Scientist: The target is a DUF192 domain-containing protein from Marinobacter.

Target sequence: MRHSLRPLLVGIACTGILTSSCAADSSVPQPKLPEVVACFVTDNGSVPVTLEVARDFSQRQAGLMGRDSLQEDEGMLFQYPDLQSPDRGFWMYKTQLDLDIAYLDEQGKIASIRQMAPCLTGSASSCPSYPAGVAFQSAVEMNQDFFSDHGIEVGDRLVTGTEHCSSP

Starting binder: MSQVLRLIIKDFREKFKKDKEKDEKFEKVYQEFMKRIEENPDMDDEQAFILFLKLMKENGLGKYVKKLFDHIGGVMFQ

Computed backbone of the complex, before any changes:
Amino acid sequence: MRHSLRPLLVGIACTGILTSSCAADSSVPQPKLPEVVACFVTDNGSVPVTLEVARDFSQRQAGLMGRDSLQEDEGMLFQYPDLQSPDRGFWMYKTQLDLDIAYLDEQGKIASIRQMAPCLTGSASSCPSYPAGVAFQSAVEMNQDFFSDHGIEVGDRLVTGTEHCSSP
Amino acid sequence: MSQVLRLIIKDFREKFKKDKEKDEKFEKVYQEFMKRIEENPDMDDEQAFILFLKLMKENGLGKYVKKLFDHIGGVMFQ
Repeated sequence: MRHSLRPLLVGIACTGILTSSCAADSSVPQPKLPEVVACFVTDNGSVPVTLEVARDFSQRQAGLMGRDSLQEDEGMLFQYPDLQSPDRGFWMYKTQLDLDIAYLDEQGKIASIRQMAPCLTGSASSCPSYPAGVAFQSAVEMNQDFFSDHGIEVGDRLVTGTEHCSSP
Repeated sequence: MSQVLRLIIKDFREKFKKDKEKDEKFEKVYQEFMKRIEENPDMDDEQAFILFLKLMKENGLGKYVKKLFDHIGGVMFQ
């Protein structure tokens, strides 16, 4: 009994490499960042949220770029090592969500709130900037209308940590 | 190099590739940028981003990055 090999086989092979190609295209979101529980403290009570925390320059630059959705009580907290100038602004480059931003002072008090629109055109130079208009140490992005729907205003504070944010 | 900077570079290549004068200016920017990244392996992503924007301005493409400088400028230079 002899097995005759014909080289006709092909093969195939394929390989797998690949992938990476990832081609992902132009707006792959960054991996989910570590989260904290926090709340907005208002005159009418606390509003609990869960925030991804962007601490490094690359995490802050990527932000929520490319994300498909946020849950109603989810957002992103942007932390800076130094106080930022009032002229500094966020942008919505490659960001398809409708977001509002609160700029926070050194004590976590909301000093400015802005509404922002998606910017999906191809050029970064065409996206608007949304300056804080005040000095800020951190900022938090939430779904559009989150702050107004929950009565959160300039002067209210974001407080992180489970002991400071009791959920009703 | 950060993902955001890679996307910005790709967008500028597409923007400029049908305009010979701007394409030549951008190629000078890109070549010098990659050279300086290779020469400074300890450069972090913020420094690389600022370097790229500076090279764009120095090579006659500053109008395309003015908002980006304002977005990144401020206390990071201190």

Colleague: All structures and binding outcomes here are computed predictions, not measurements.

Scientist: Do E to L at position 46, Y to H at 64 and K to F at 67 improve or spoil binding? Binder E46 rests against target F57, while Y64 and K67 graze target S125.

Colleague: They spoil predicted binding. F67 reaches target W91, but binder D11 loses its salt bridge to target K94, which may outweigh that gain.

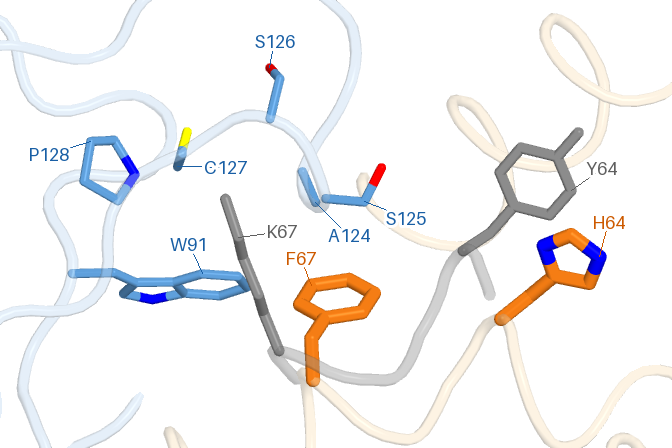
K to F at 67 and Y to H at 64 near target W91 and S125, with old side chains gray, new ones orange and target residues blue. The close-ups each come from a single predicted structure, whose polar contacts are dashed; the text counts only contacts that most of the models share.

Scientist: Back on the starting design, do S to F at position 2, L to Y at 7, E to M at 46 and Y to W at 64 push affinity up or down? Binder L7 lies against target S26, M65 and Y93, and E46 against F57; the others make glancing contacts.

Colleague: Predicted affinity falls sharply, with no reliable placement of the binder. Three larger aromatic side chains might crowd the interface.

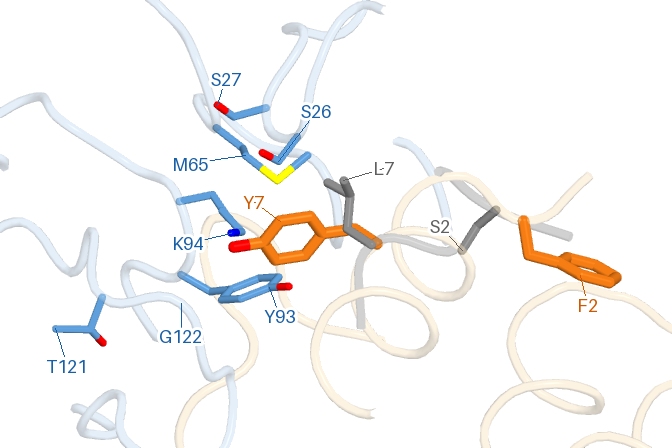
L to Y at 7 and S to F at 2, overlaid on the earlier pose near target M65 and Y93.

Scientist: Would K to Q at position 15, F to I at 49 and G to D at 73 compromise the hold? Binder F49 meets target F57, K15 brushes S123, and G73 brushes R88.

Colleague: Yes, severely, in the prediction. No convincing complex forms, perhaps because an aromatic pairing with target F57 is gone.

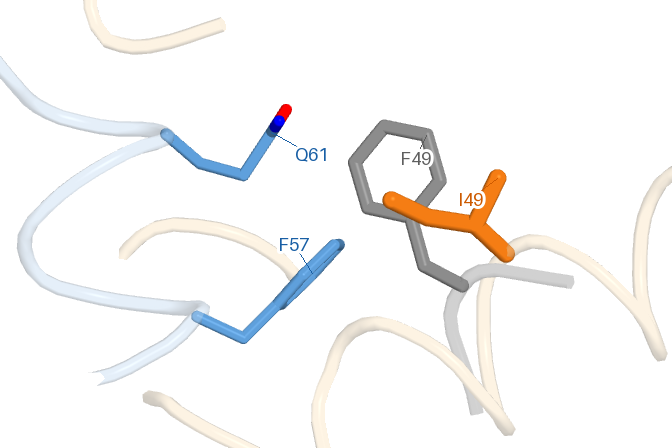
F to I at 49, overlaid on the earlier pose beside target F57 and Q61.

Scientist: How does binding fare with Q to V at position 3, D to F at 45 and F to E at 49? Besides F49's contact, binder Q3 hydrogen-bonds to target V28's backbone, and D45 to S58.

Colleague: Far worse, as modelled, with no dependable pose. Neither side-chain bond can survive, and a charge probably suits target F57's ring poorly.

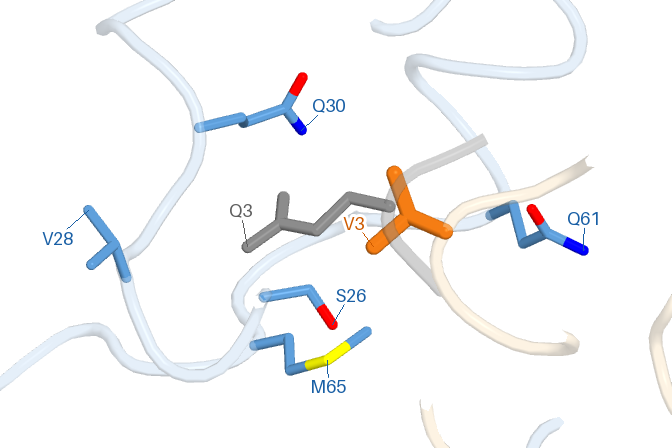
Q to V at 3 near target V28 and M65.

Scientist: At those same contacts, which way does affinity go with Q to I at position 3, D to T at 45 and F to V at 49, plus M to V at 76, which skims target R88?

Colleague: Down, by prediction, and the pose shifts. Binder T45 still bonds to target S58, but I3 loses the bond to V28, and the smaller V49 may cover F57 less well.

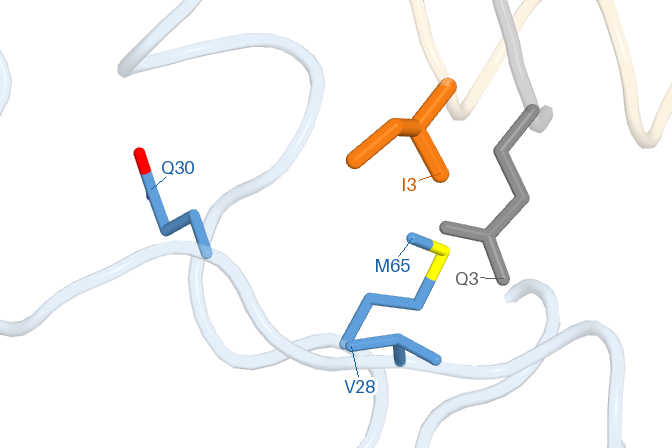
Q to I at 3 near target V28, Q30 and M65.

Scientist: Would D to P at position 45, I to L at 72 and M to L at 76 loosen the hold? Binder I72 touches target F57 and bonds through its backbone to R88; D45 bonds to S58, and M76 skims R88.

Colleague: Unlikely; the predicted hold stays about the same. Both hydrogen bonds fade, suggesting neither is essential here.

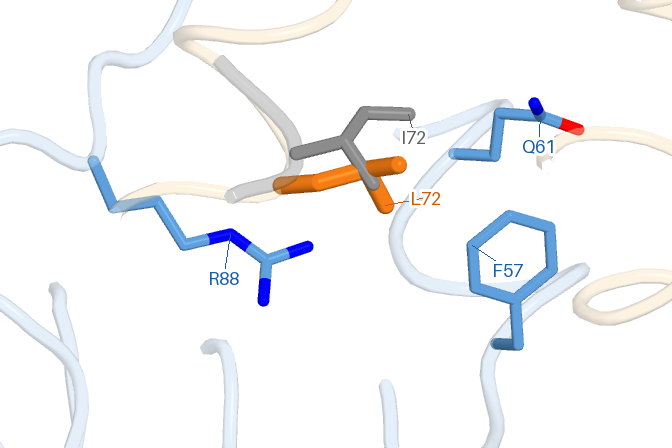
I to L at 72 near target F57 and R88.

Scientist: Do L to I at position 7, F to L at 12 and I to P at 72 help or harm? Binder L7 contacts target S26, M65 and Y93, I72 contacts F57 and R88, and F12 has no lasting partner.

Colleague: They improve predicted binding, making this the best design so far. The pose shifts: binder I7 meets target M65, Y93 and K94, F49 adds Q61, and V75's backbone bonds to R88. Proline may stiffen the binder's tail, though no substitution can be credited alone.

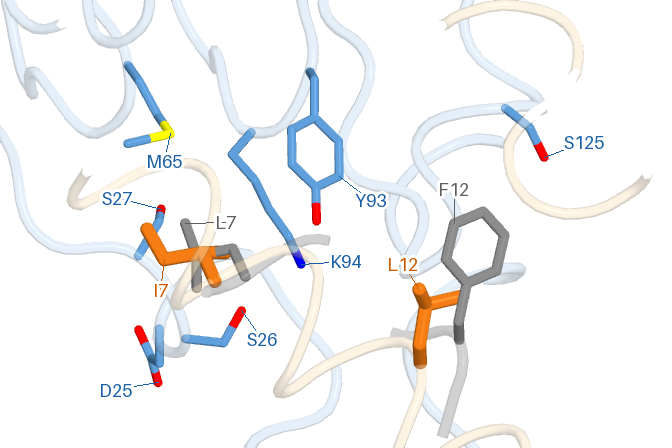
L to I at 7 and F to L at 12, with target M65, Y93 and K94.

Scientist: From there, does affinity rise or fall with Q to M at position 3, K to T at 10, E to D at 46 and F to A at 49? Binder Q3 bonds to target V28, K10 grazes S26, and E46 and F49 contact F57.

Colleague: It is predicted to fall steeply, leaving no trustworthy pose. Shortening both side chains plausibly uncovers target F57.

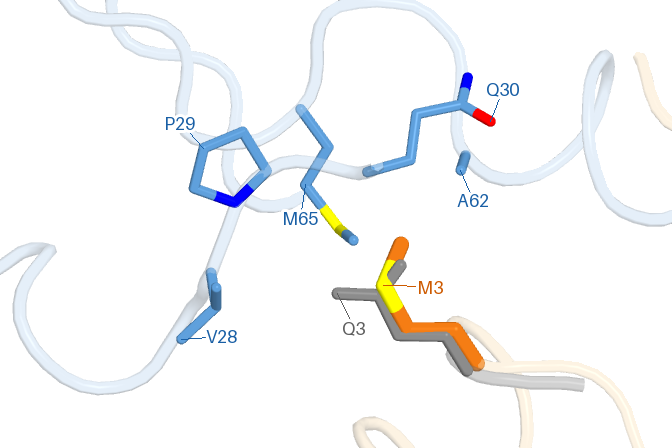
Q to M at 3, overlaid on the earlier pose near target V28 and M65.

Scientist: Would V to L at position 4, E to M at 46 and P to K at 72 weaken the hold? Binder V4 nestles against target Q61, A62 and M65, E46 meets F57, and P72 brushes R88.

Colleague: Yes, greatly, the model suggests. Binder L4 reaches target W91 and Y93, but the pose moves and K72 finds no stable partner. Extra bulk at 4 or a looser tail could be responsible.

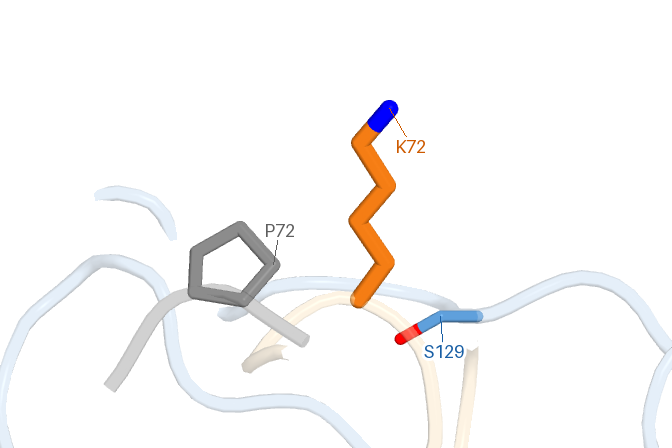
P to K at 72 near target S129, with the old binder overlaid on the new pose.

Scientist: Is binding improved or spoiled by L to F at position 5, D to E at 45, V to L at 75 and F to Y at 77? Binder L5 grazes target Q61, D45 bonds to S58, V75 bonds to R88, and F77 touches Q61 and W91.

Colleague: Spoiled, according to the prediction. In a shifted pose, binder L75 gains target R60, F78 and F90, but Y77 leaves W91 and Q61 for R88, and F49 loses Q61. Those losses may dominate.

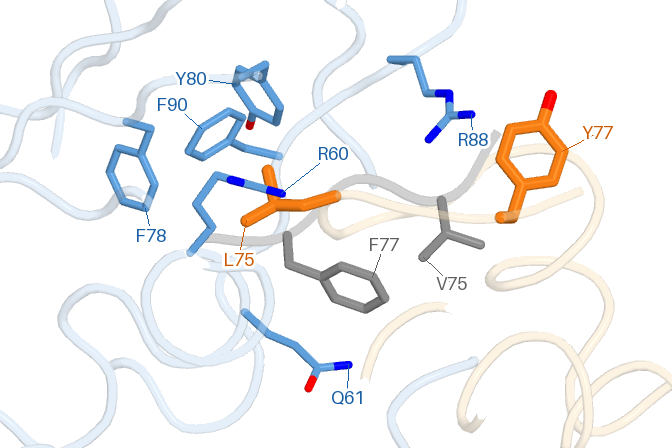
V to L at 75 and F to Y at 77 near target R88 and F90, with the old binder overlaid.

Scientist: Where do F to W at position 49, L to Y at 68 and G to A at 73 push affinity? Binder F49 contacts target F57 and Q61, L68 contacts W91, and G73's backbone bonds to R88.

Colleague: Down, as computed. The bigger rings keep target F57 and W91, but W49 misses Q61 and A73 loses the R88 bond. Added bulk may disturb the fit.

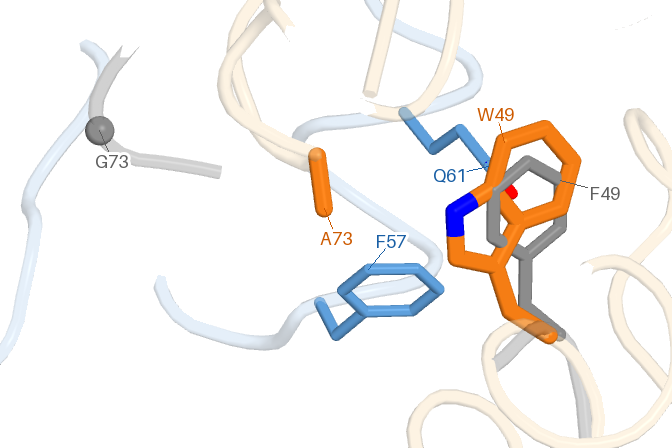
G to A at 73 and F to W at 49 near target F57 and Q61, with the old binder overlaid.

Scientist: Would F to W at position 69, D to F at 70, H to L at 71 and G to V at 74 compromise the hold? Binder H71 touches target R88 and S129, G74 skims R88, and the other two lack steady partners.

Colleague: Unlikely; the predicted hold tightens, so this becomes the best design so far. Binder F70 lies against target D87 and pairs backbones with G89, while L71 covers W91. The backbones of W69 and V74 bond to R88, replacing V75's bond, and G73 bonds to Q84. Removing an acid near target D87 may also help.

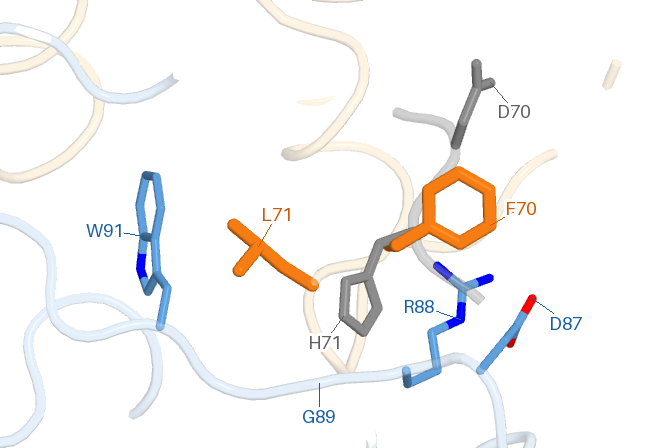
H to L at 71 and D to F at 70 near target D87, G89 and W91, with the old binder overlaid.

Scientist: Building on that, do K to R at position 10, F to L at 33 and Y to H at 64 help or hurt? Binder K10 grazes target D25, Y64 grazes S125, and F33 has no regular contact.

Colleague: Predicted binding seems unchanged. The new residues touch the target lightly at most, so these positions probably contribute little.

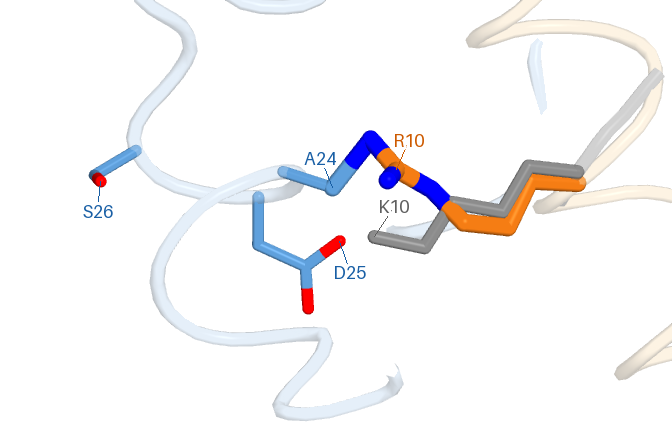
K to R at 10 near target A24 and D25.

Scientist: Do Q to V at position 3, Q to N at 31 and D to E at 42 move affinity? Only binder Q3 has a steady partner, target V28's backbone.

Colleague: In neither direction, the prediction suggests. Binder V3 merely brushes target S27 and V28, so that hydrogen bond looks dispensable here.

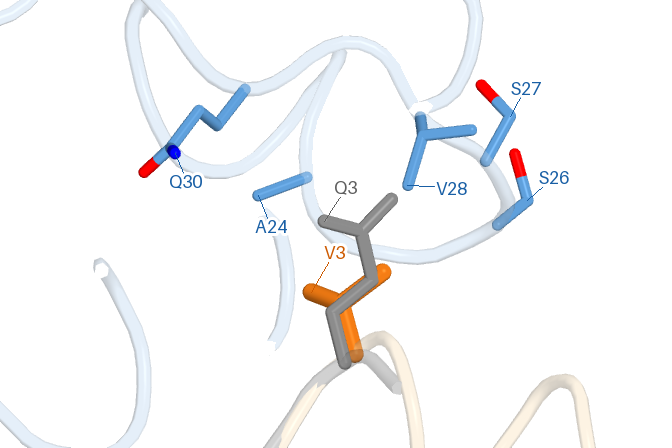
Q to V at 3 near target S27 and V28.

Scientist: Would Q to V at position 3, K to R at 10 and K to I at 15 weaken the hold? They replace that same bond and light contacts with target D25 and S123.

Colleague: Unlikely; the modelled hold stays similar. Binder V3 meets target S27, and I15 meets S123. R10 forms a salt bridge with target D25, possibly offset by repulsion from nearby K94.

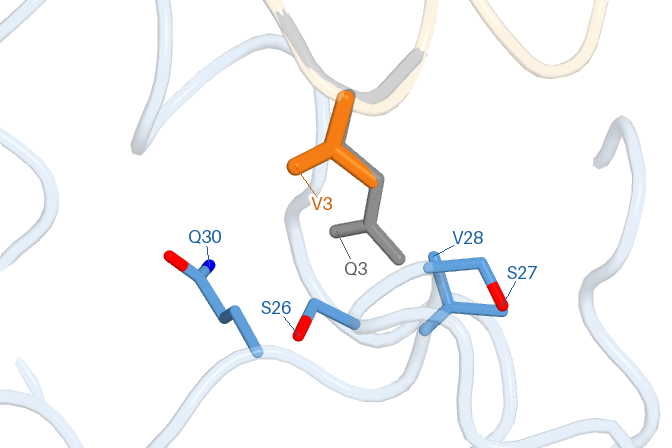
Q to V at 3 beside target S26, S27 and V28.

Scientist: Do I to L at position 8, K to N at 10 and G to Y at 73 improve binding or spoil it? Binder I8 spans target W91 and Y93, K10 grazes D25, and G73 bonds to Q84.

Colleague: They are expected to spoil it. Binder L8 loses target W91. Y73 reaches F57, but the backbone bonds from 73 to Q84 and from 74 to R88 vanish, suggesting the tail needs glycine's flexibility.

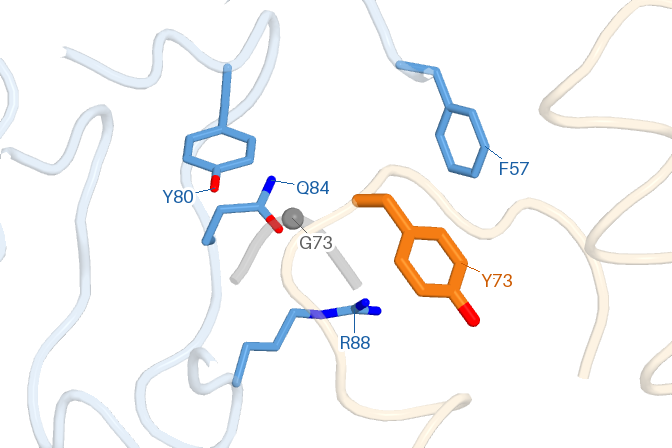
G to Y at 73 near target F57, Q84 and R88.

Scientist: Does affinity go up or down with Q to I at position 3, E to I at 46, K to Y at 67 and F to D at 70? Binder Q3 bonds to target V28, E46 touches F57, K67 bonds to the backbones of S125 and C127, and F70 engages D87 and G89.

Colleague: Far down, in the prediction. Binder Y67 reaches target W91 and D70 forms a salt bridge with R88, but the bonds to S125, C127 and G89 disappear, as does V74's to R88. That lost network probably matters more.

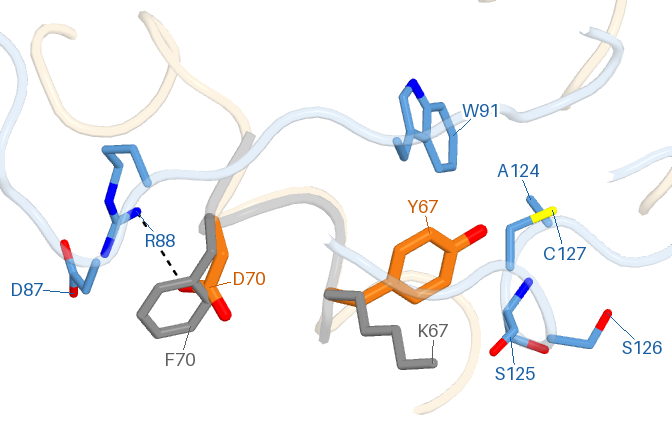
K to Y at 67 and F to D at 70 near target R88, W91 and S125.

Scientist: Which design is best overall?

Colleague: The one carrying I7, L12, W69, F70, L71, P72 and V74, predicted to bind far better than the start: MSQVLRIIIKDLREKFKKDKEKDEKFEKVYQEFMKRIEENPDMDDEQAFILFLKLMKENGLGKYVKKLWFLPGVVMFQ

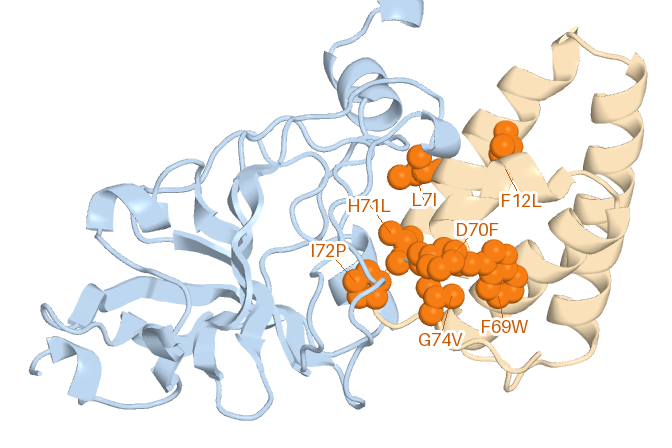
The final complex, target pale blue and binder pale orange, with changed side chains as orange spheres.

Scientist: What does this target want from a binder?

Colleague: The predictions favor compact hydrophobic residues at binder positions 4, 7 and 8 against target M65, Y93 and W91, with D11 pairing with K94. They favor E46 and F49 against target F57, lysine at 67 for the backbone of S125 and C127, and leucines at 68 and 71 over W91.

The binder's 69 to 74 stretch does best with backbone bonds to target Q84, R88 and G89, phenylalanine at 70, and proline at 72, which now sits against Y80, F90 and F136. Positions 3, 10 and 15 appear tolerant in this design. Avoid replacing E46, F49 or G73, or putting a ring at 67: every such design is predicted to bind worse, though always with other substitutions alongside.